Client: A tyrosine on one of the target's helices sits amid the binder's contacts. The target is a DUF6922 domain-containing protein from the Microgenomates group.

Its sequence: MSIPKFLQTYLASYDLSKMDIQRDKDIIITEILNKGDGKALDWLVKSYKRNEIKEIVSKPVRGSWMRSVLDYWIKVFDLDIPKLVYNKSIINLNPY

The starting minibinder: MSFLEQLEEAYKEVASGKNAEAVRKVFKGFSKGQFKEALSSPDAMPEYAEVSNKLLDAVKDPDDREAVVEDTREVSEKALFN

Backbone model:
């Protein structure tokens, strides 16, 4: 299944023609939860099961999350994430 | 008045020392259609998340804080998964 073209806005650094909905679900779910509008979020919940989305938030991708957004989704899914995993997941614009 | 504007007004009441009732009222009156409409523009998700987190931080009473967390969860869950 191809990734809808309208999602390019939220996946700006990716070539949608080379992405796979199952293989790249960690990236797709993460980016849409961070930046998606209502249309993108609607597509997300139709494309993945609730538990799949919850699992991505529970093991957040390294360096990929805005802190405020991760905090919000942690509350929505009632998650308890290890401190080290949480801290490593937050976007760091200064790699040093 | 938009959902984000209503939440910001409720934040002012909580920050001035009032209880969480103003926040609870906003969430209880908000339909899932209005929730998705509030997230219909670019960058709305980060802005909404920041306001929601700030509201929670302003609520001092643990029972009120728990109630606001439950309200936030309920609105988001129903808007997205139901």
């Amino acid at each position: 299944m191809s990734i809808p073209k309208f999602l390019q806005t939220y996946l700006a650094s990716y070539d949608l023609s080379k992405m796979d909905i199952q293989r790249d679900k960690d990236i797709i779910i993460t980016e849409i939860l961070n930046k998606g509008d209502g249309k993108a979020l609607d597509w997300l919940v139709k494309s993945y099961k609730r538990n799949e989305i919850k699992e991505i938030v529970s093991k957040p991708v390294r360096g990929s999350w805005m802190r405020s957004v991760l905090d919000y989704w942690i509350k929505v899914f009632d998650l308890d994430i290890p401190k080290l995993v949480y801290n490593k997941s937050i976007i760091n614009l200064n790699p040093y | 008045m938009s959902f984000l504007e209503q939440l910001e007004e409720a934040y002012k009441e909580v920050a001035s020392g009032k209880n969480a009732e103003a926040v609870r009222k906003v969430f209880k009156g908000f339909s899932k259609g209005q929730f998705k409409e509030a997230l219909s523009s670019p960058d709305a998700m980060p802005e909404y998340a920041e306001v929601s987190n700030k509201l929670l931080d302003a609520v001092k009473d643990p029972d009120d804080r728990e109630a606001v967390v439950e309200d936030t969860r309920e609105v988001s869950e129903k808007a997205l998964f139901n």

How do they meet?

Consultant: Binder helices 4 and 5 surround that residue, target Tyr72, while helix 3 reaches target Gly38 and Asp42. All structures and outcomes here are model predictions, so experiments might show something different.

Client: The first round tries E50Y+N53K+L80V. In the binder, Glu50 grazes target Ser68, Asn53 hydrogen-bonds to target Lys75 and the Ser68 backbone, and Leu80 rests against target Leu41 and Trp73. Is the variant predicted to outperform the start?

Consultant: No, it underperforms badly, with no dependable pose. Lysine at 53 may repel target Lys75, and valine may leave a gap, but the effects can't be separated.

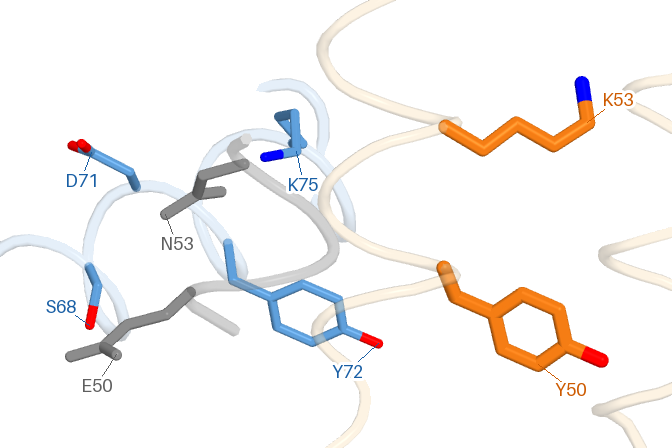
N53K and E50Y, overlaid on the earlier pose near target Ser68, Asp71, Tyr72 and Lys75, with old side chains gray, new ones orange and target residues blue. Only one of the repeated predictions is pictured each time, with dashes for its possible hydrogen bonds; the text counts only contacts that most of the models share.

Client: Next is Y48V+A49L+E77D. On binder helix 4, Tyr48 lies against target Tyr72 and hydrogen-bonds to it, while Ala49 meets target Ser68, Val69 and Tyr72. On helix 5, Glu77 forms a salt bridge with target Arg50. Which way does predicted affinity move?

Consultant: Downward, and the binder's placement becomes uncertain. Valine removes a ring, leucine may crowd a snug spot, and aspartate shortens the acid's reach. Any could contribute.

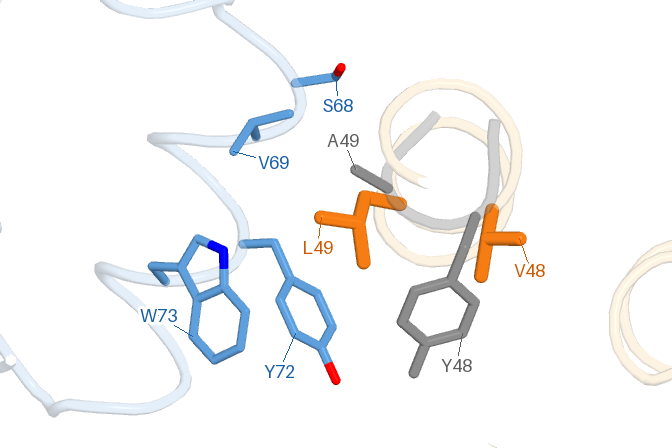
A49L and Y48V beside target Ser68, Val69, Tyr72 and Trp73.

Client: V59I alters a binder loop residue with no lasting target contact. Does it enhance modelled binding?

Consultant: No, binding is essentially unaltered. Isoleucine finds no partner either, and binder Leu80 loses touch with target Leu41 at no evident cost.

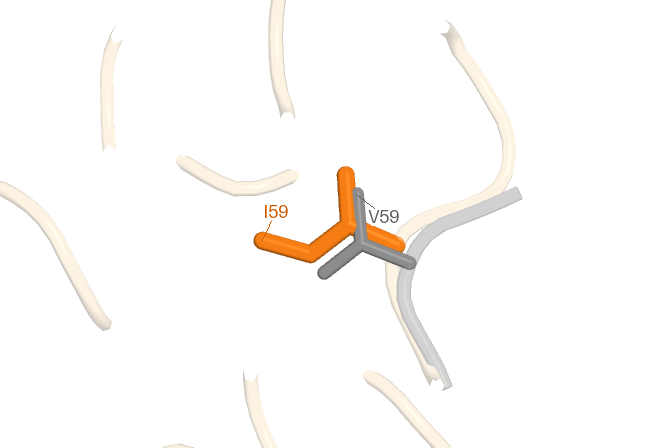
V59I, with no target residue close enough to draw.

Client: Could Y48H, replacing the ring that touches and hydrogen-bonds to target Tyr72, boost predicted binding?

Consultant: No, it likely reduces binding, and no reliable pose emerges. This lone mutation shows that binder Tyr48 matters, perhaps because the smaller, more polar histidine covers the target's ring less well.

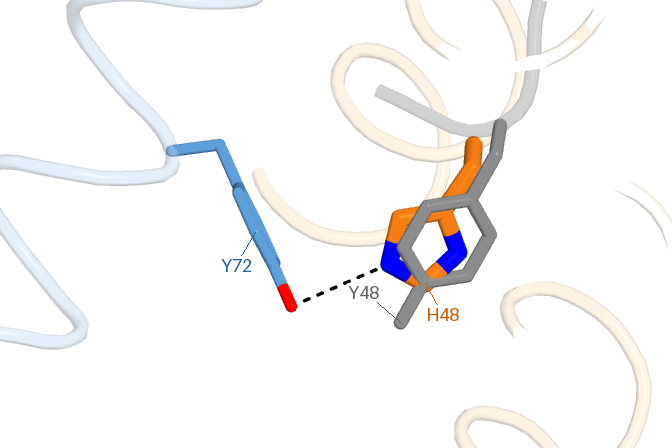
Y48H beside target Tyr72.

Client: E50Q+E77R+F81M changes the binder's light touch on target Ser68, its bridge to Arg50, and its Phe81, nestled among target Val45, Arg50, Ile53 and Phe77. Does it outperform the start in the predictions?

Consultant: No, it underperforms, without a trustworthy pose. Arginine would face another positive charge, and flexible methionine may fill that largely hydrophobic pocket less well than a ring.

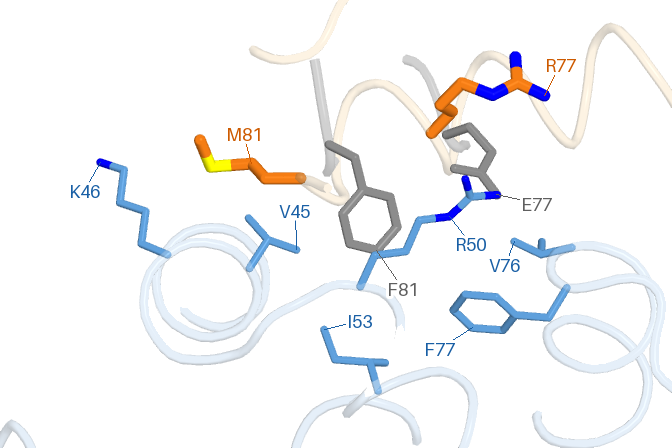
F81M and E77R near target Val45, Arg50, Ile53 and Phe77.

Client: E50Q+R73K+E77A changes the same two glutamates plus binder Arg73. That helix 5 arginine pairs with target Asp78, touches Val76 and hydrogen-bonds to the Lys75 backbone. Where does computed affinity go?

Consultant: Downward, with the pose unresolved. Alanine cannot bridge to target Arg50, and lysine probably cannot reproduce arginine's simultaneous bonds.

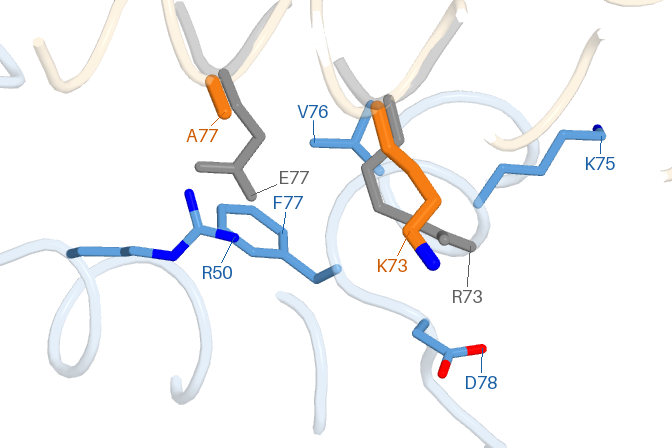
R73K and E77A near target Arg50, Lys75, Val76 and Asp78.

Client: Binder Ser16, on helix 1, has no regular contact with the target. Does S16E enhance predicted binding?

Consultant: No, it is about unchanged. Glutamate also stays off the interface, though binder Ser52 now meets target Tyr72. The start remains the working design.

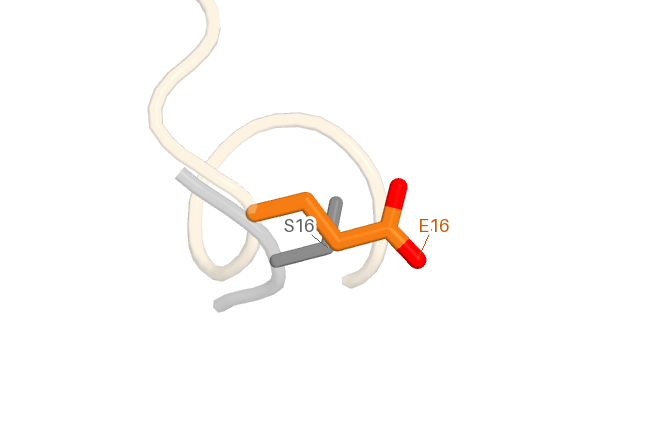
S16E, with the old binder overlaid on the new pose and no target residue nearby.

Client: Now K36L+P46K+V69L. Binder Lys36 forms a salt bridge with target Asp42, Pro46 sits against target Met66 and Val69, and the binder's own Val69 skims target Lys75. Could this boost modelled binding?

Consultant: Yes, it likely does, and it becomes the working design. Leu36 settles on target Gly38, while binder Lys32 takes over the Asp42 bridge. Lys46 keeps only target Met66, and Leu69 still skims Lys75. Binder Ser52 gains target Tyr72, and binder Leu80 loses target Leu41. Adding nonpolar contact while retaining a bridge may help, but this round singles out no mutation.

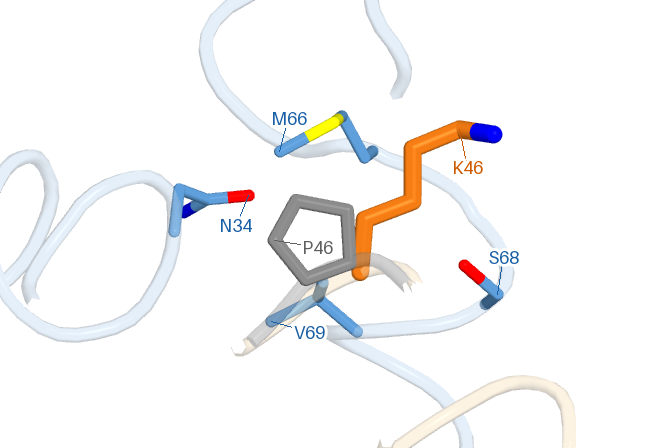
P46K near target Asn34, Met66, Ser68 and Val69.

Client: Ser76, on binder helix 5, hydrogen-bonds to target Tyr72 and touches target Val76. Is S76P expected to outperform the working design?

Consultant: Yes, it outperforms and is kept. Proline gives up the hydrogen bond and lies against target Trp73 and Val76, while binder Leu80 shifts from target Trp73 to Leu41. Proline often strains helices, but its compact nonpolar ring seems to suit this hydrophobic patch.

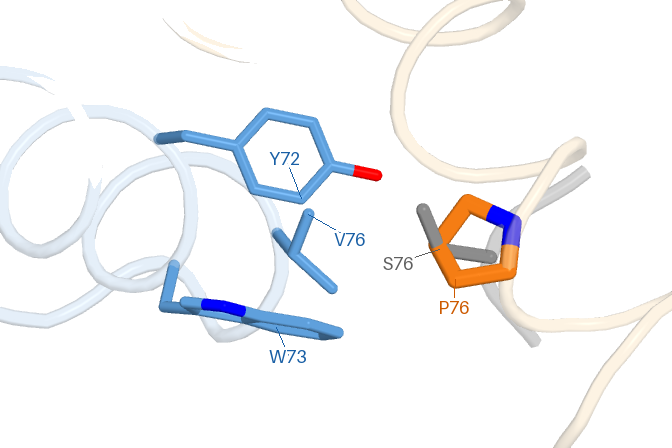
S76P beside target Tyr72, Trp73 and Val76.

Client: Consider F35Y+L69A+E77Q. Binder Phe35 brushes target Tyr72, Leu69 now leans on target Lys75, and Glu77 bridges to target Arg50. Which direction does predicted affinity take?

Consultant: Sharply downward, and the binder can't be placed with confidence. The lost charge, the shortened side chain at 69 or an awkwardly buried hydroxyl at 35 could each be responsible.

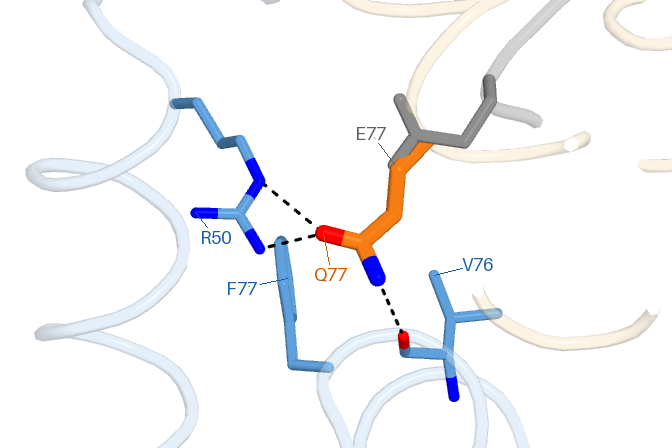
E77Q near target Arg50, Val76 and Phe77.

Client: Thr72, on binder helix 5, rests against the target's Tyr72. Does T72I enhance computed binding?

Consultant: Yes, it enhances binding and carries forward. Isoleucine touches the same residue, so the gain plausibly comes from offering that aromatic ring more hydrocarbon in place of a hydroxyl.

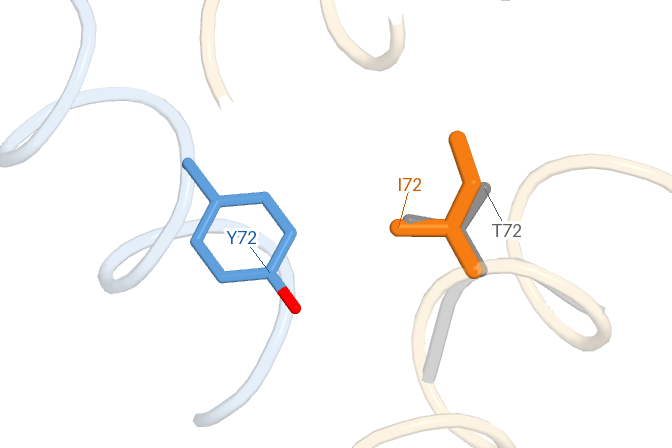
T72I against target Tyr72.

Client: Then L39H+K46G+P76I. Binder Leu39 touches target Asp37 and shares a backbone hydrogen bond with Gly38. Binder Lys46 meets target Met66, and Pro76 meets target Trp73 and Val76. Could these boost predicted binding?

Consultant: No, they likely reduce it greatly. His39 keeps the backbone bond and touches target Leu41, Ile76 adds target Tyr72, and Gly46 only grazes its neighbors. Binder Tyr48 and Arg73 gain hydrogen bonds, but Arg73 loses its bridge to target Asp78, and binder Met45 loses target Asn34. Those losses, or glycine loosening helix 4, may outweigh the gains.

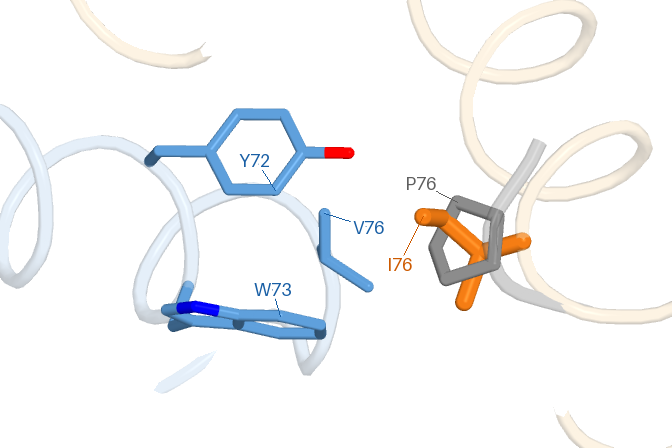
P76I beside target Tyr72, Trp73 and Val76.

Client: D43N neutralizes a binder loop residue with no stable target contact. Is it predicted to outperform the working design?

Consultant: No, they perform alike, so it isn't adopted. Asparagine has no target partner either, suggesting that this charge matters little.

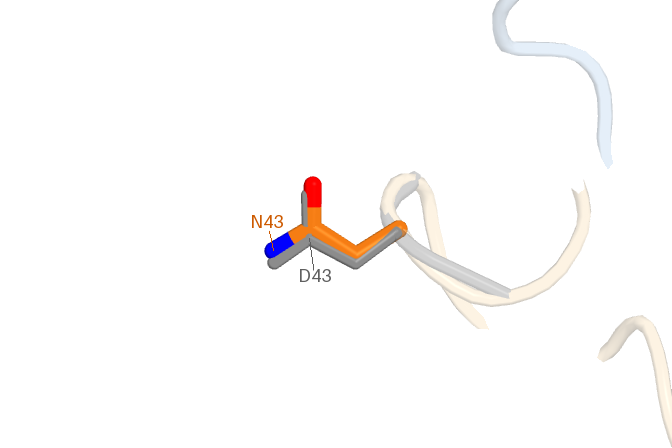
D43N, with no target residue within drawing range.

Client: N82Q lengthens the binder's terminal residue, also without a steady partner. Where does modelled affinity move?

Consultant: Nowhere; it stays about put. Glutamine doesn't engage the target either, and the working design stands.

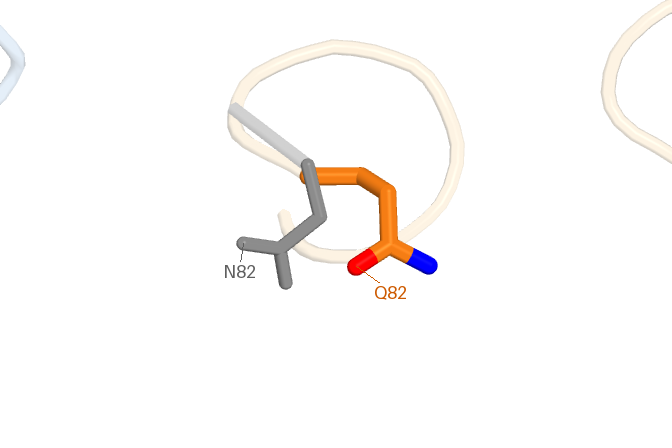
N82Q, with no target residue in view.

Client: D43N+A44G+K78R combines that loop mutation with changes in binder helices 4 and 5. None of the old residues holds a target contact. Does it enhance predicted binding?

Consultant: Yes, it does, and all three are kept. The new residues make no steady contacts, while binder Leu39 loses its backbone bond to target Gly38 and Pro76 loses target Trp73. The contacts don't explain this gain.

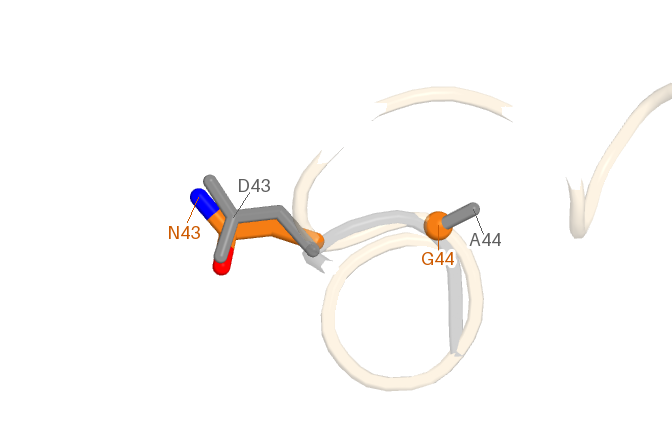
D43N and A44G, with no target residue near enough to show.

Client: K46P restores the starting proline where lysine touches target Met66. Could it boost computed binding?

Consultant: No, it likely reduces binding, although proline keeps Met66 and regains target Val69. Lysine is therefore favored in this background, perhaps because proline constrains the early part of helix 4.

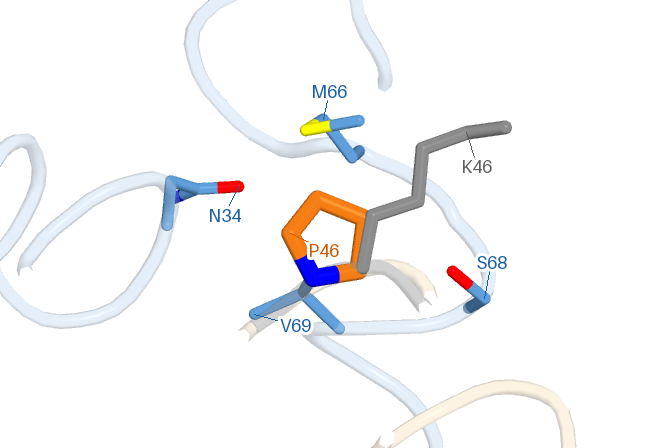
K46P near target Asn34, Met66, Ser68 and Val69.

Client: Take L39Y+S52Y+E77Q. Binder Leu39 lies against target Asp37 and Gly38, Ser52 touches target Tyr72, and Glu77 pairs with target Arg50. Is this expected to outperform the working design?

Consultant: No, it underperforms by a wide margin. Tyr39 touches target Asp37 and Leu41 and hydrogen-bonds to Tyr72, which binder Tyr52 also contacts. Binder Leu36 gains target Asp42, but Gln77 holds Arg50 by only a hydrogen bond. The missing charge pair, or crowding by two new rings, may be the cost.

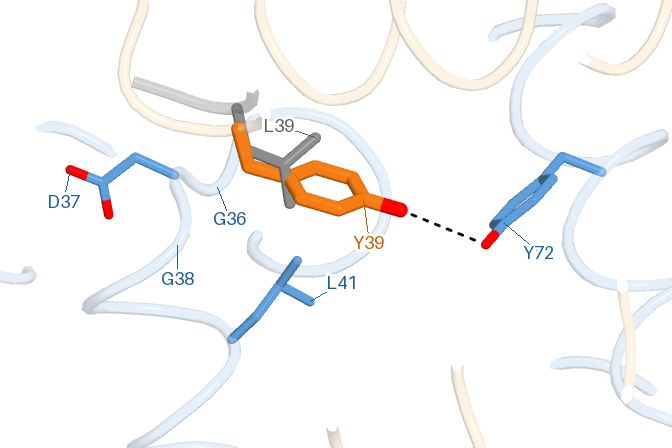
L39Y among target Gly36, Asp37, Gly38, Leu41 and Tyr72.

Client: Which design comes out best overall?

Consultant: The one carrying K36L+D43N+A44G+P46K+V69L+T72I+S76P+K78R. It is predicted to bind far better than the start, with a confidently modelled interface.

Its sequence: MSFLEQLEEAYKEVASGKNAEAVRKVFKGFSKGQFLEALSSPNGMKEYAEVSNKLLDAVKDPDDREAVLEDIREVPERALFN

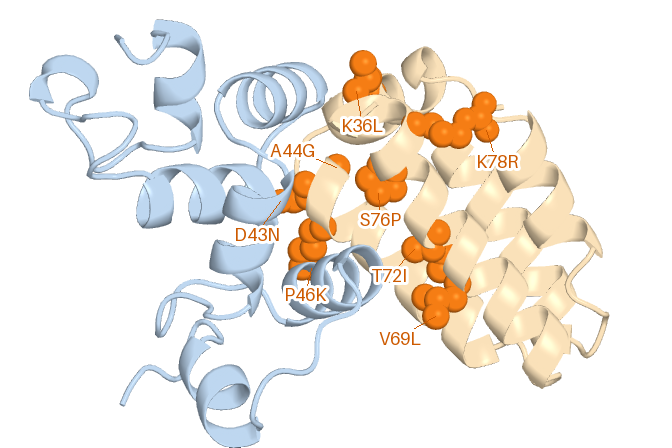
The whole final complex, with the target pale blue, the binder pale orange and side chains that differ from the start as orange spheres.

Client: So what does this target want from a binder?

Consultant: The predictions favor a mostly nonpolar collar around target Tyr72, formed by binder Met45, Tyr48, Ala49, Ser52 and Ile72. Single mutations support tyrosine over histidine at binder position 48, isoleucine over threonine at 72, proline over serine at 76, facing target Val76, and lysine over proline at 46, facing target Met66. Binder Leu80 and Phe81 supply bulky hydrophobic groups to the patch around target Leu41, Val45, Ile53 and Phe77, while Leu36 and Leu39 cover target Gly38.

Around that core, the favored design matches charges: binder Lys32 with target Asp42, Arg73 with target Asp78, and Glu77 with target Arg50. Binder Asn53 adds hydrogen bonds to target Ser68 and Lys75.

The predictions discourage replacing Glu77, since every variant that does so fares worse, though always with other mutations present. With the same caveat, they argue against disturbing Arg73, placing a positive charge at binder position 53, or adding bulk at 39, 49 or 52.